# Shaping a helical minibinder against a DUF2147 protein

The target, a DUF2147 domain-containing protein from Mucilaginibacter: MKRGLLIAGMLFFYCAVALAQNSEGDKITGRWISEKKNLVVEVYKYGREYKGRIVWFSDLDRPNYPEKMFTDYKNPDTTLRKRKLIGMDVLRDLVYNKNTGCWEDGLVYDCRSGKEWNSCLRLSKDGILYLTGYWHLKFIGKTATFQRANLNQALTSLSK

The starting binder, a minibinder of 64 residues: DYRPWLEELLAVLEKKDAAQGGKEAETRRFVAMARRVLAEGRTPENEAAFQKLEGLYAVHREFQ

Here is the predicted structure of the unmutated complex.
Amino acid sequence: MKRGLLIAGMLFFYCAVALAQNSEGDKITGRWISEKKNLVVEVYKYGREYKGRIVWFSDLDRPNYPEKMFTDYKNPDTTLRKRKLIGMDVLRDLVYNKNTGCWEDGLVYDCRSGKEWNSCLRLSKDGILYLTGYWHLKFIGKTATFQRANLNQALTSLSK
Amino acid sequence: DYRPWLEELLAVLEKKDAAQGGKEAETRRFVAMARRVLAEGRTPENEAAFQKLEGLYAVHREFQ
């Protein structure tokens, strides 16, 4: 039907426009692999904020594999220590700031130490995601870099 | 003794403050805070400042 085709075209155009209007903050969503290729984090939208969860990590340099290496055993809250690392949120409260082009005022949880830091994210034009964990001063903090996970890396993280 | 680590922290802060052209208020605030504690020694009046400096140095060490 001619009207059906026009309506479908308008809906498609409207969806494309809506995606473009919302896409600046959403550019960081998806799966990201660390520079050392030992961690994949999935960034996802939660309301007006962004979160990130562990979807895969390498344990090849730990041949003993003690059970607590797979759990949040360093958490200062003893009731949380048995939760699994896979699927755990490690980034939260990030809000896109269009004036800076960054995702700001977030938190990052380091499961290796049980410590939580302030966090911010920046996405370079080359597609590198820069995560800075800090307290007060970003330049005293630590920055880790991530690249988008390729298909094999994404499929590996899904198999876990 | 806190003086060696606080002098190390101040050097890091002063280098960054200079690189920022003195334009970043939080950096300058920490420079002033570190200088004050080094000049006065540790006092009840600057203890909150000292604790912030100690915490910031711990972060510096952790991320080296």
């Amino acid at each position: 039907m001619k009207r059906g085709l026009l309506i479908a075209g308008m809906l498609f155009f409207y969806c494309a426009v809506a995606l473009a209007q919302n896409s600046e903050g959403d550019k960081i969503t998806g799966r990201w692999i660390s520079e050392k290729k030992n961690l994949v984090v999935e960034v996802y939208k939660y309301g007006r904020e962004y979160k990130g969860r562990i979807v895969w990590f390498s344990d090849l340099d730990r041949p003993n594999y003690p059970e607590k290496m797979f759990t949040d055993y360093k958490n200062p809250d003893t009731t949380l220590r048995k939760r699994k690392l896979i699927g755990m949120d490690v980034l939260r409260d990030l809000v896109y700031n269009k004036n800076t082009g960054c995702w700001e005022d977030g938190l990052v949880y380091d499961c290796r130490s049980g410590k939580e830091w302030n966090s911010c994210l920046r996405l370079s034009k080359d597609g590198i995601l820069y995560l800075t964990g800090y307290w007060h001063l970003k330049f005293i903090g630590k920055t880790a870099t991530f690249q988008r996970a390729n298909l094999n890396q994404a499929l590996t993280s899904l198999s876990k | 003794d806190y003086r060696p680590w606080l002098e190390e922290l101040l050097a890091v802060l002063e280098k960054k403050d200079a690189a920022q052209g003195g334009k970043e208020a939080e950096t300058r605030r920490f420079v002033a805070m570190a200088r004050r504690v080094l000049a006065e020694g540790r006092t009840p009046e600057n203890e909150a400042a000292f604790q912030k400096l100690e915490g910031l140095y711990a972060v510096h060490r952790e991320f080296q």

The site combined strand residues of the target, including K115, W117, G133 and K142, with a largely hydrophobic loop containing W135, H136, L137, F139, I140 and G141. Every target residue named here is numbered above 100, and all lower numbers belong to the binder.

The starting binder met this surface with three helices. On helix 1, L13 and K16 lay against F139. On helix 2, T27 also touched F139, while E26 and F30 met H136 and L137, with a hydrogen bond from E26 to H136. Helix 3 ran from the loop toward the strands, placing L56 and V59 on hydrophobic side chains, E62 in a salt bridge with K115, and F63 against W117, G141 and K142.

Nothing here was measured in an experiment: all structures and effects on binding were computed. Each trial made one or two swaps in the running best and was compared with it.

## Helix 1 and helix 3 along the target loop

In trial 1, the variant carrying V12I was expected to surpass the starting design in binding the target. Valine at this helix 1 position had only grazed the target's F139, and isoleucine did the same. The extra carbon may have offered a little more hydrophobic surface, but the contacts did not explain the gain. I12 was carried forward.

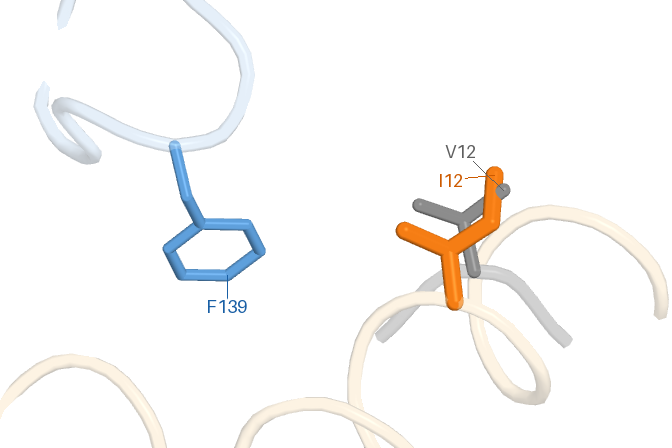
V12I beside the target's F139, with the old side chain in gray, the new one in orange and target residues in blue. These views use one predicted model apiece and draw its polar contacts as dashes; only those that persist from model to model count as bonds in the text.

Trial 2 combined K16E and L56Y, and in silico, affinity declined steeply relative to the running best. K16 had rested on F139, and L56 on W135, L137 and I140, but the variant could not be placed on the target with confidence. A reversed charge on helix 1 or a bulky, hydroxyl-bearing ring on helix 3 could each have disturbed the fit. Their effects could not be separated, and neither swap was kept.

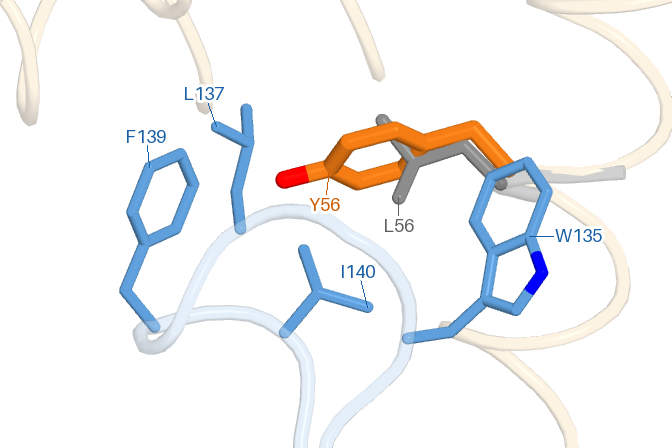
L56Y with the target's W135, L137, F139 and I140.

Introducing I12F in trial 3 lowered the predicted affinity. The ring made fuller contact than isoleucine had, lying against F139 and I140, and the binder's H60 also reached I140. Elsewhere, however, E26 lost its hydrogen bond to H136, L56 left L137, and E62 came off W117. The larger side chain probably nudged the whole binder, a reminder to read a local gain alongside the rest of the interface. I12 stayed.

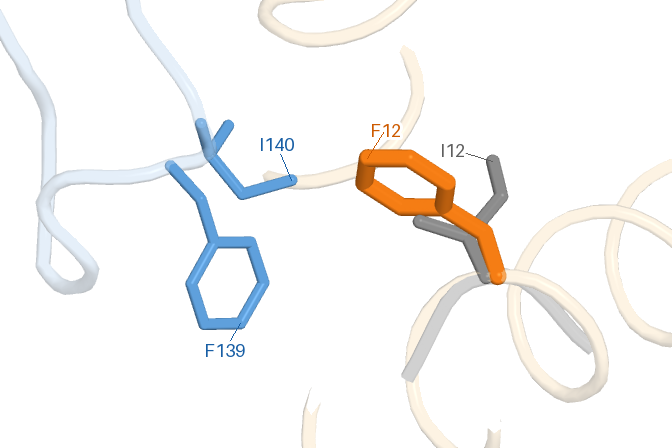
I12F with the target's F139 and I140.

Given F63Q, the trial 4 variant was expected to fall far short of the running best. Near the end of helix 3, phenylalanine had covered the target's W117, G141 and K142, whereas with glutamine no reliable bound arrangement emerged. A flexible, polar amide was presumably a poor substitute for a flat ring against a tryptophan and the exposed backbone of a glycine. F63 was retained.

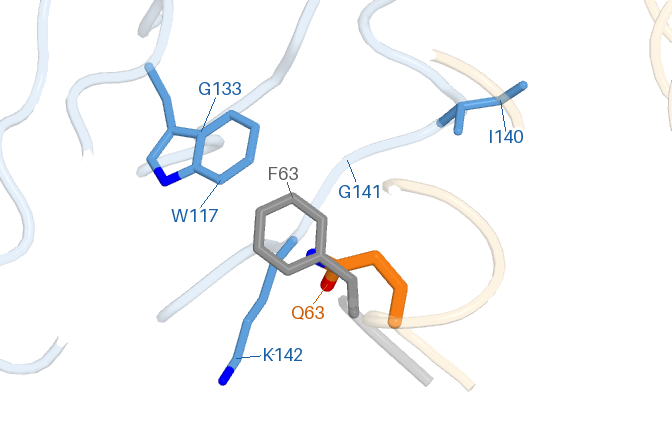
F63Q with the target's W117, G133, I140, G141 and K142.

Trial 5 made the swap K16G, and computed affinity improved over the running best. Lysine had lain against F139, which glycine hardly reached. In exchange, the binder's Q20 settled onto F139 and I12 onto I140, although L56 lost touch with L137. Glycine usually destabilizes a helix, so the likely benefit was room: removing the side chain may have let helix 1 seat differently against the loop. G16 joined the running best.

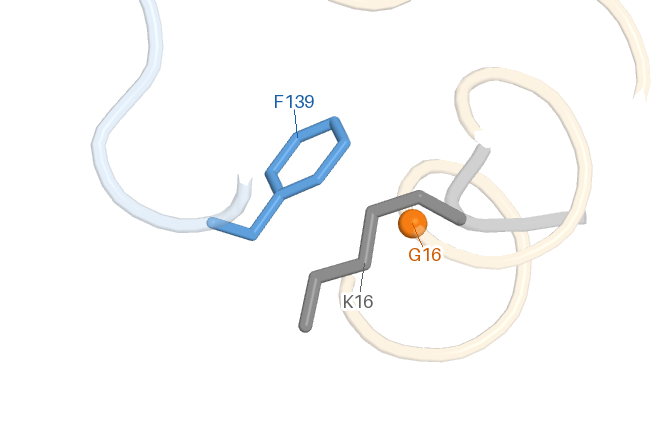
K16G beside the target's F139.

Introducing F63D in trial 6 sharply lowered the modelled affinity. Aspartate still touched G141 and K142 but did not reach W117, and it formed no salt bridge with that nearby lysine. Along helix 3, E62 also lost W117 and L56 lost W135, while L13 on helix 1 picked up I140. A short, charged side chain appeared unable to hold this helix against the target's tryptophans, and the swap was dropped.

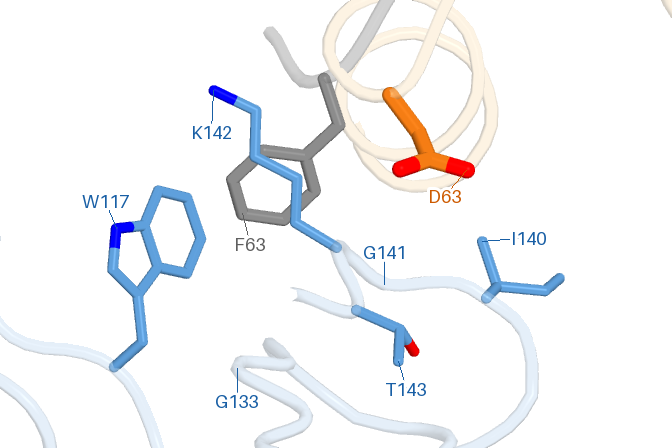
F63D with the target's W117, G133, I140, G141, K142 and T143.

With G16V, the trial 7 variant was expected to bind much more weakly than the running best. Valine restored a real contact with F139, where glycine had only brushed it, and nothing else in the contacts accounted for the drop. One inference was crowding, since valine branches close to the backbone and cannot bend aside as lysine can. G16 remained.

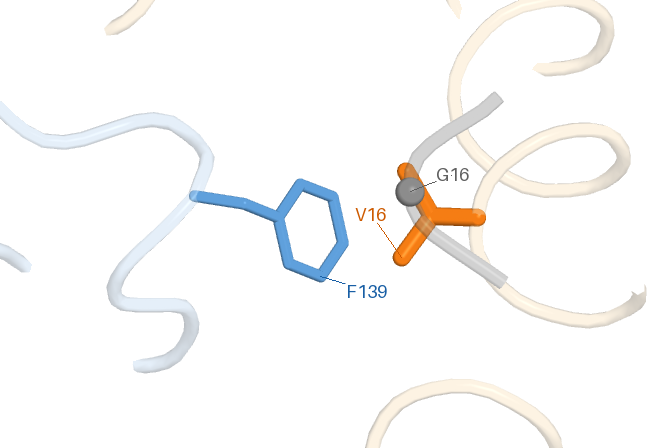
G16V beside the target's F139.

## The rim of the interface

Trial 8 tested E7R, and in silico its affinity was on par with the running best. Neither glutamate nor arginine at this early helix 1 position made lasting contact with the target, which probably explained why even a charge reversal passed unnoticed. The swap was not adopted.

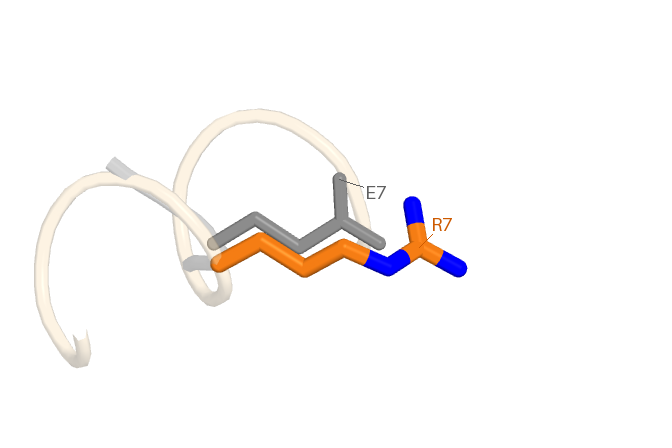
E7R, with no target residue close enough to be drawn.

Introducing I12V and E24N together in trial 9 left the predicted affinity about where it was. Valine touched I140 just as isoleucine had, and position 24, in a binder loop, stayed clear of the target with either side chain. This tempered the lesson of trial 1: isoleucine's advantage may have faded once G16 was present, or E24N may have offset a loss. The running best kept I12 and E24.

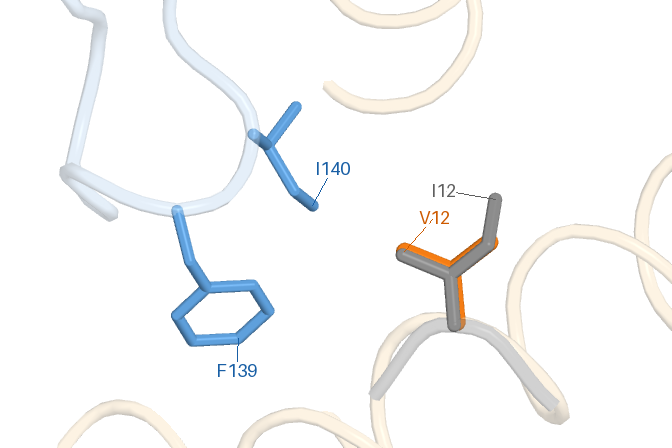
I12V with the target's F139 and I140.

## Helices 2 and 3 around H136 and L137

Given F30W and L56M, the trial 10 variant was expected to bind more tightly than the running best. On helix 2, tryptophan covered H136 and L137 as phenylalanine had, but with a broader ring. On helix 3, methionine kept leucine's contacts with W135 and I140 and added H136 and L137, while E26 gave up some packing against H136. A long, unbranched side chain plausibly followed the uneven loop more closely. The gain belonged to the pair, since neither swap was made alone, and both were carried forward.

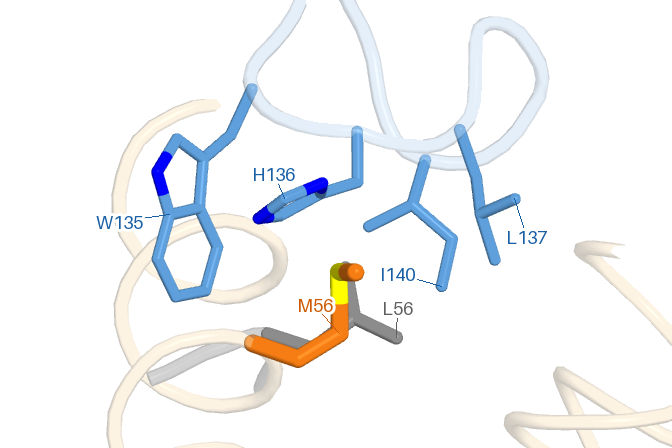
L56M with the target's W135, H136, L137 and I140.

Trial 11 paired W30H with K52N, and computed affinity fell far below that of the running best. Histidine made no persistent contact where tryptophan had covered H136 and L137. On helix 3, asparagine lost lysine's faint touch on W135, and I12 also slipped off I140. The smaller, more polar ring at position 30 seemed the likelier cause because more contact vanished there, though K52N may have contributed. Both swaps were discarded.

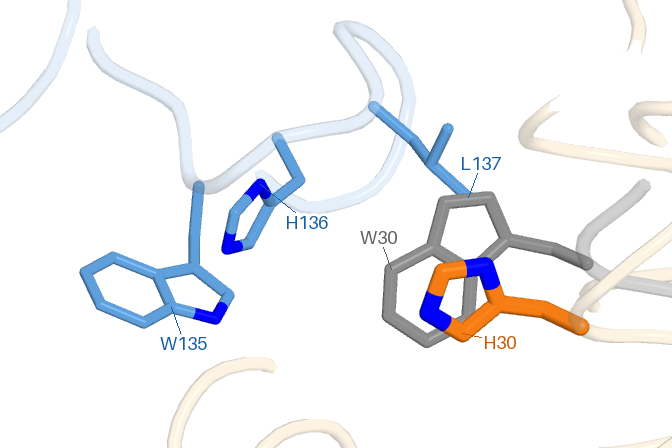
W30H with the target's W135, H136 and L137.

Introducing E26D in trial 12 kept the modelled affinity roughly unchanged. Glutamate had hydrogen-bonded to H136 and lain against L137, while aspartate, one carbon shorter, lost the bond and only skimmed L137. That bond therefore seemed to add little, as often happens when water can satisfy the same polar groups. It also suggested that losing the bond had not been the main problem in trial 3. E26 was left in place.

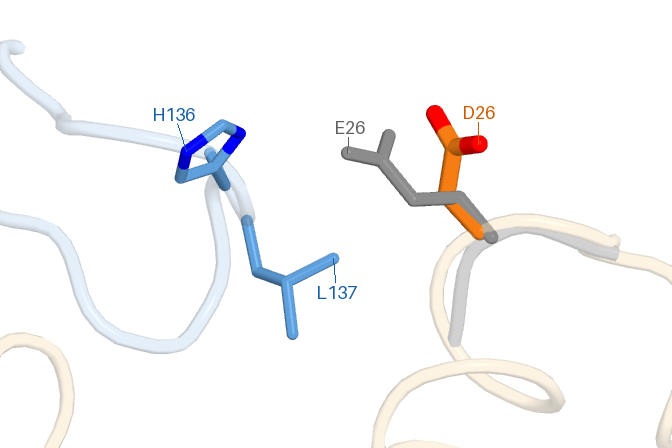
E26D with the target's H136 and L137.

Given W30Y, the trial 13 variant was expected to fall short of the running best. Tyrosine met the same partners, H136 and L137, and the binder's L13 gained contact with F139, so the contacts alone offered no explanation. Tryptophan's larger ring system may have covered the patch more fully. This supported keeping W30, but did not reveal how much it had added over phenylalanine in trial 10.

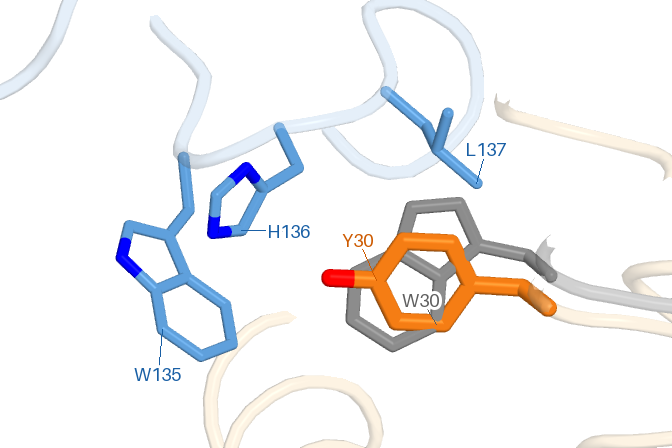
W30Y with the target's W135, H136 and L137.

## Helix 3 across I140 and W117

Trial 14 made the swap H60F, and in silico, affinity matched that of the running best. Histidine and phenylalanine both sat at the very edge of the target's I140. A more hydrophobic ring apparently gained nothing where there was so little surface to bury, and H60 stayed.

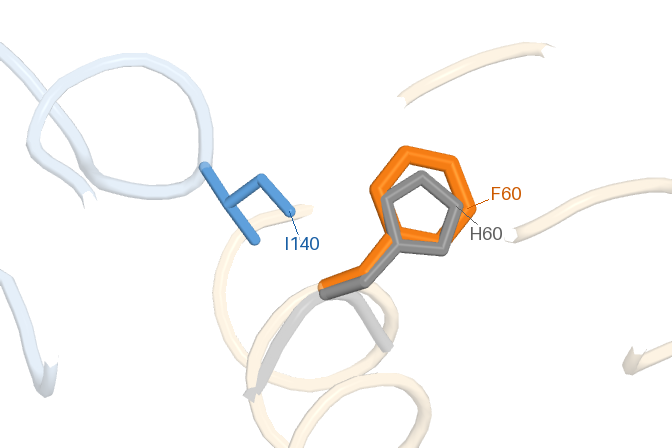
H60F beside the target's I140.

Introducing M56F and V59L in trial 15 greatly lowered the predicted affinity. Phenylalanine retained methionine's partners, W135, H136, L137 and I140, and leucine retained valine's, W117 and W135. The only contact lost was that of E62 with W117. Two bulkier side chains on one face may have propped helix 3 away from the target, though neither could be blamed individually. M56 and V59 were kept.

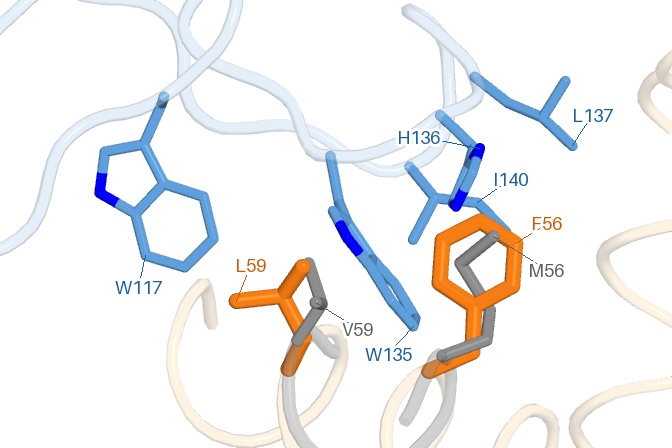
M56F and V59L with the target's W117, W135, H136, L137 and I140.

With L13N and H60E, the trial 16 variant was expected to bind far less well than the running best. L13 had lightly touched L137, F139 and I140, and H60 had brushed I140, but the variant's position on the target was too uncertain to read new contacts. Both swaps put strongly polar groups beside a hydrophobic loop, and L13 may also have helped hold the binder's helices together. The cause stayed unresolved, and neither swap was retained.

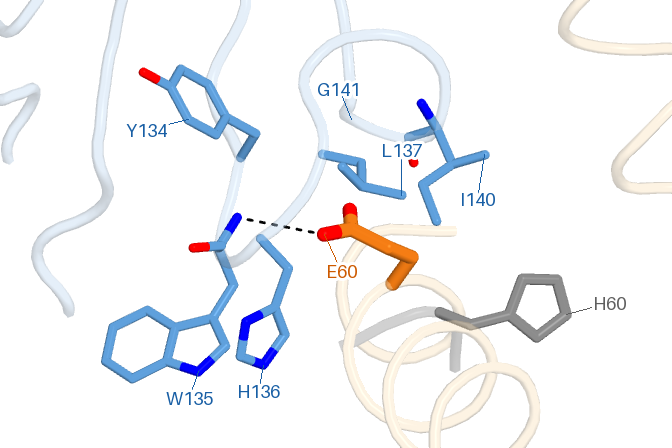
H60E with the target's Y134, W135, H136, L137, I140 and G141.

Trial 17 tested F63S, and computed affinity declined relative to the running best. Serine kept G141 and K142 but lost the ring's contacts with W117 and G133. New contacts, from L13 to F139 and I140 and from V59 to I140, may have softened the loss, which was milder than in the glutamine and aspartate trials. Still, every polar replacement fared worse than phenylalanine, pointing to a need for its broad nonpolar face. F63 stayed.

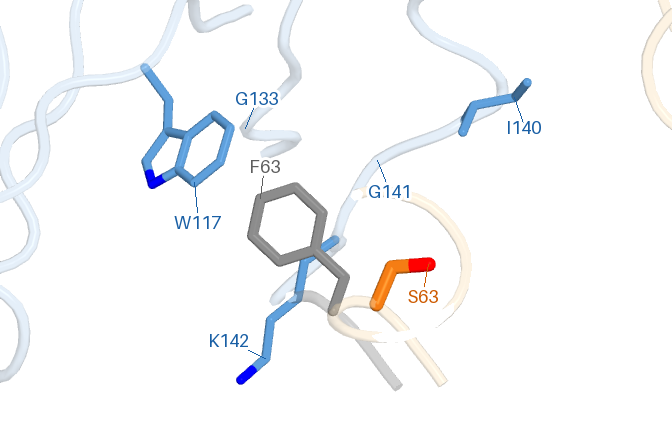
F63S with the target's W117, G133, I140, G141 and K142.

## The assembled interface

The best design overall came from trial 10: DYRPWLEELLAILEKGDAAQGGKEAETRRWVAMARRVLAEGRTPENEAAFQKLEGMYAVHREFQ

It carried V12I, K16G, F30W and L56M. Its interface was modelled with confidence, and it was predicted to bind far better than the starting design.

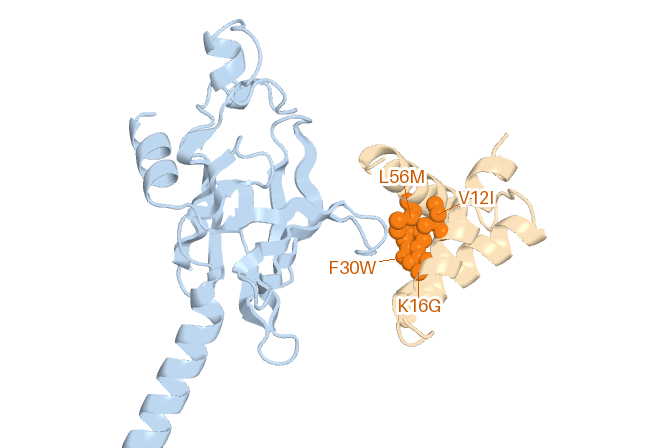
The whole final complex, with the target in pale blue, the binder in pale orange and the side chains that differ from the start as orange spheres.

## What the target wanted from a binder

The predictions favored fitted hydrophobic contact across the target's loop and W117. The clearest requirement was phenylalanine at binder position 63, over W117, G133, G141 and K142. Tryptophan was preferred at 30, against H136 and L137, together with flexible methionine at 56 across the loop and compact valine at 59 between W117 and W135. Near F139 and I140, the models favored a modest aliphatic side chain at 12 and glycine at 16, with Q20 and T27 resting on F139. The salt bridge from E62 to the target's K115 persisted but was never tested directly.

The predictions disfavored polar residues at 63, tyrosine at 30, phenylalanine at 12 and valine at 16. Paired swaps warned, less specifically, against extra bulk at 56 and 59, histidine at 30, and polar replacements at 13 and 60. Positions 7, 24 and 26 appeared tolerant of the swaps tried. Throughout, the computed preference was for side chains sized to let all three helices sit against the target together, even at the cost of an individual contact.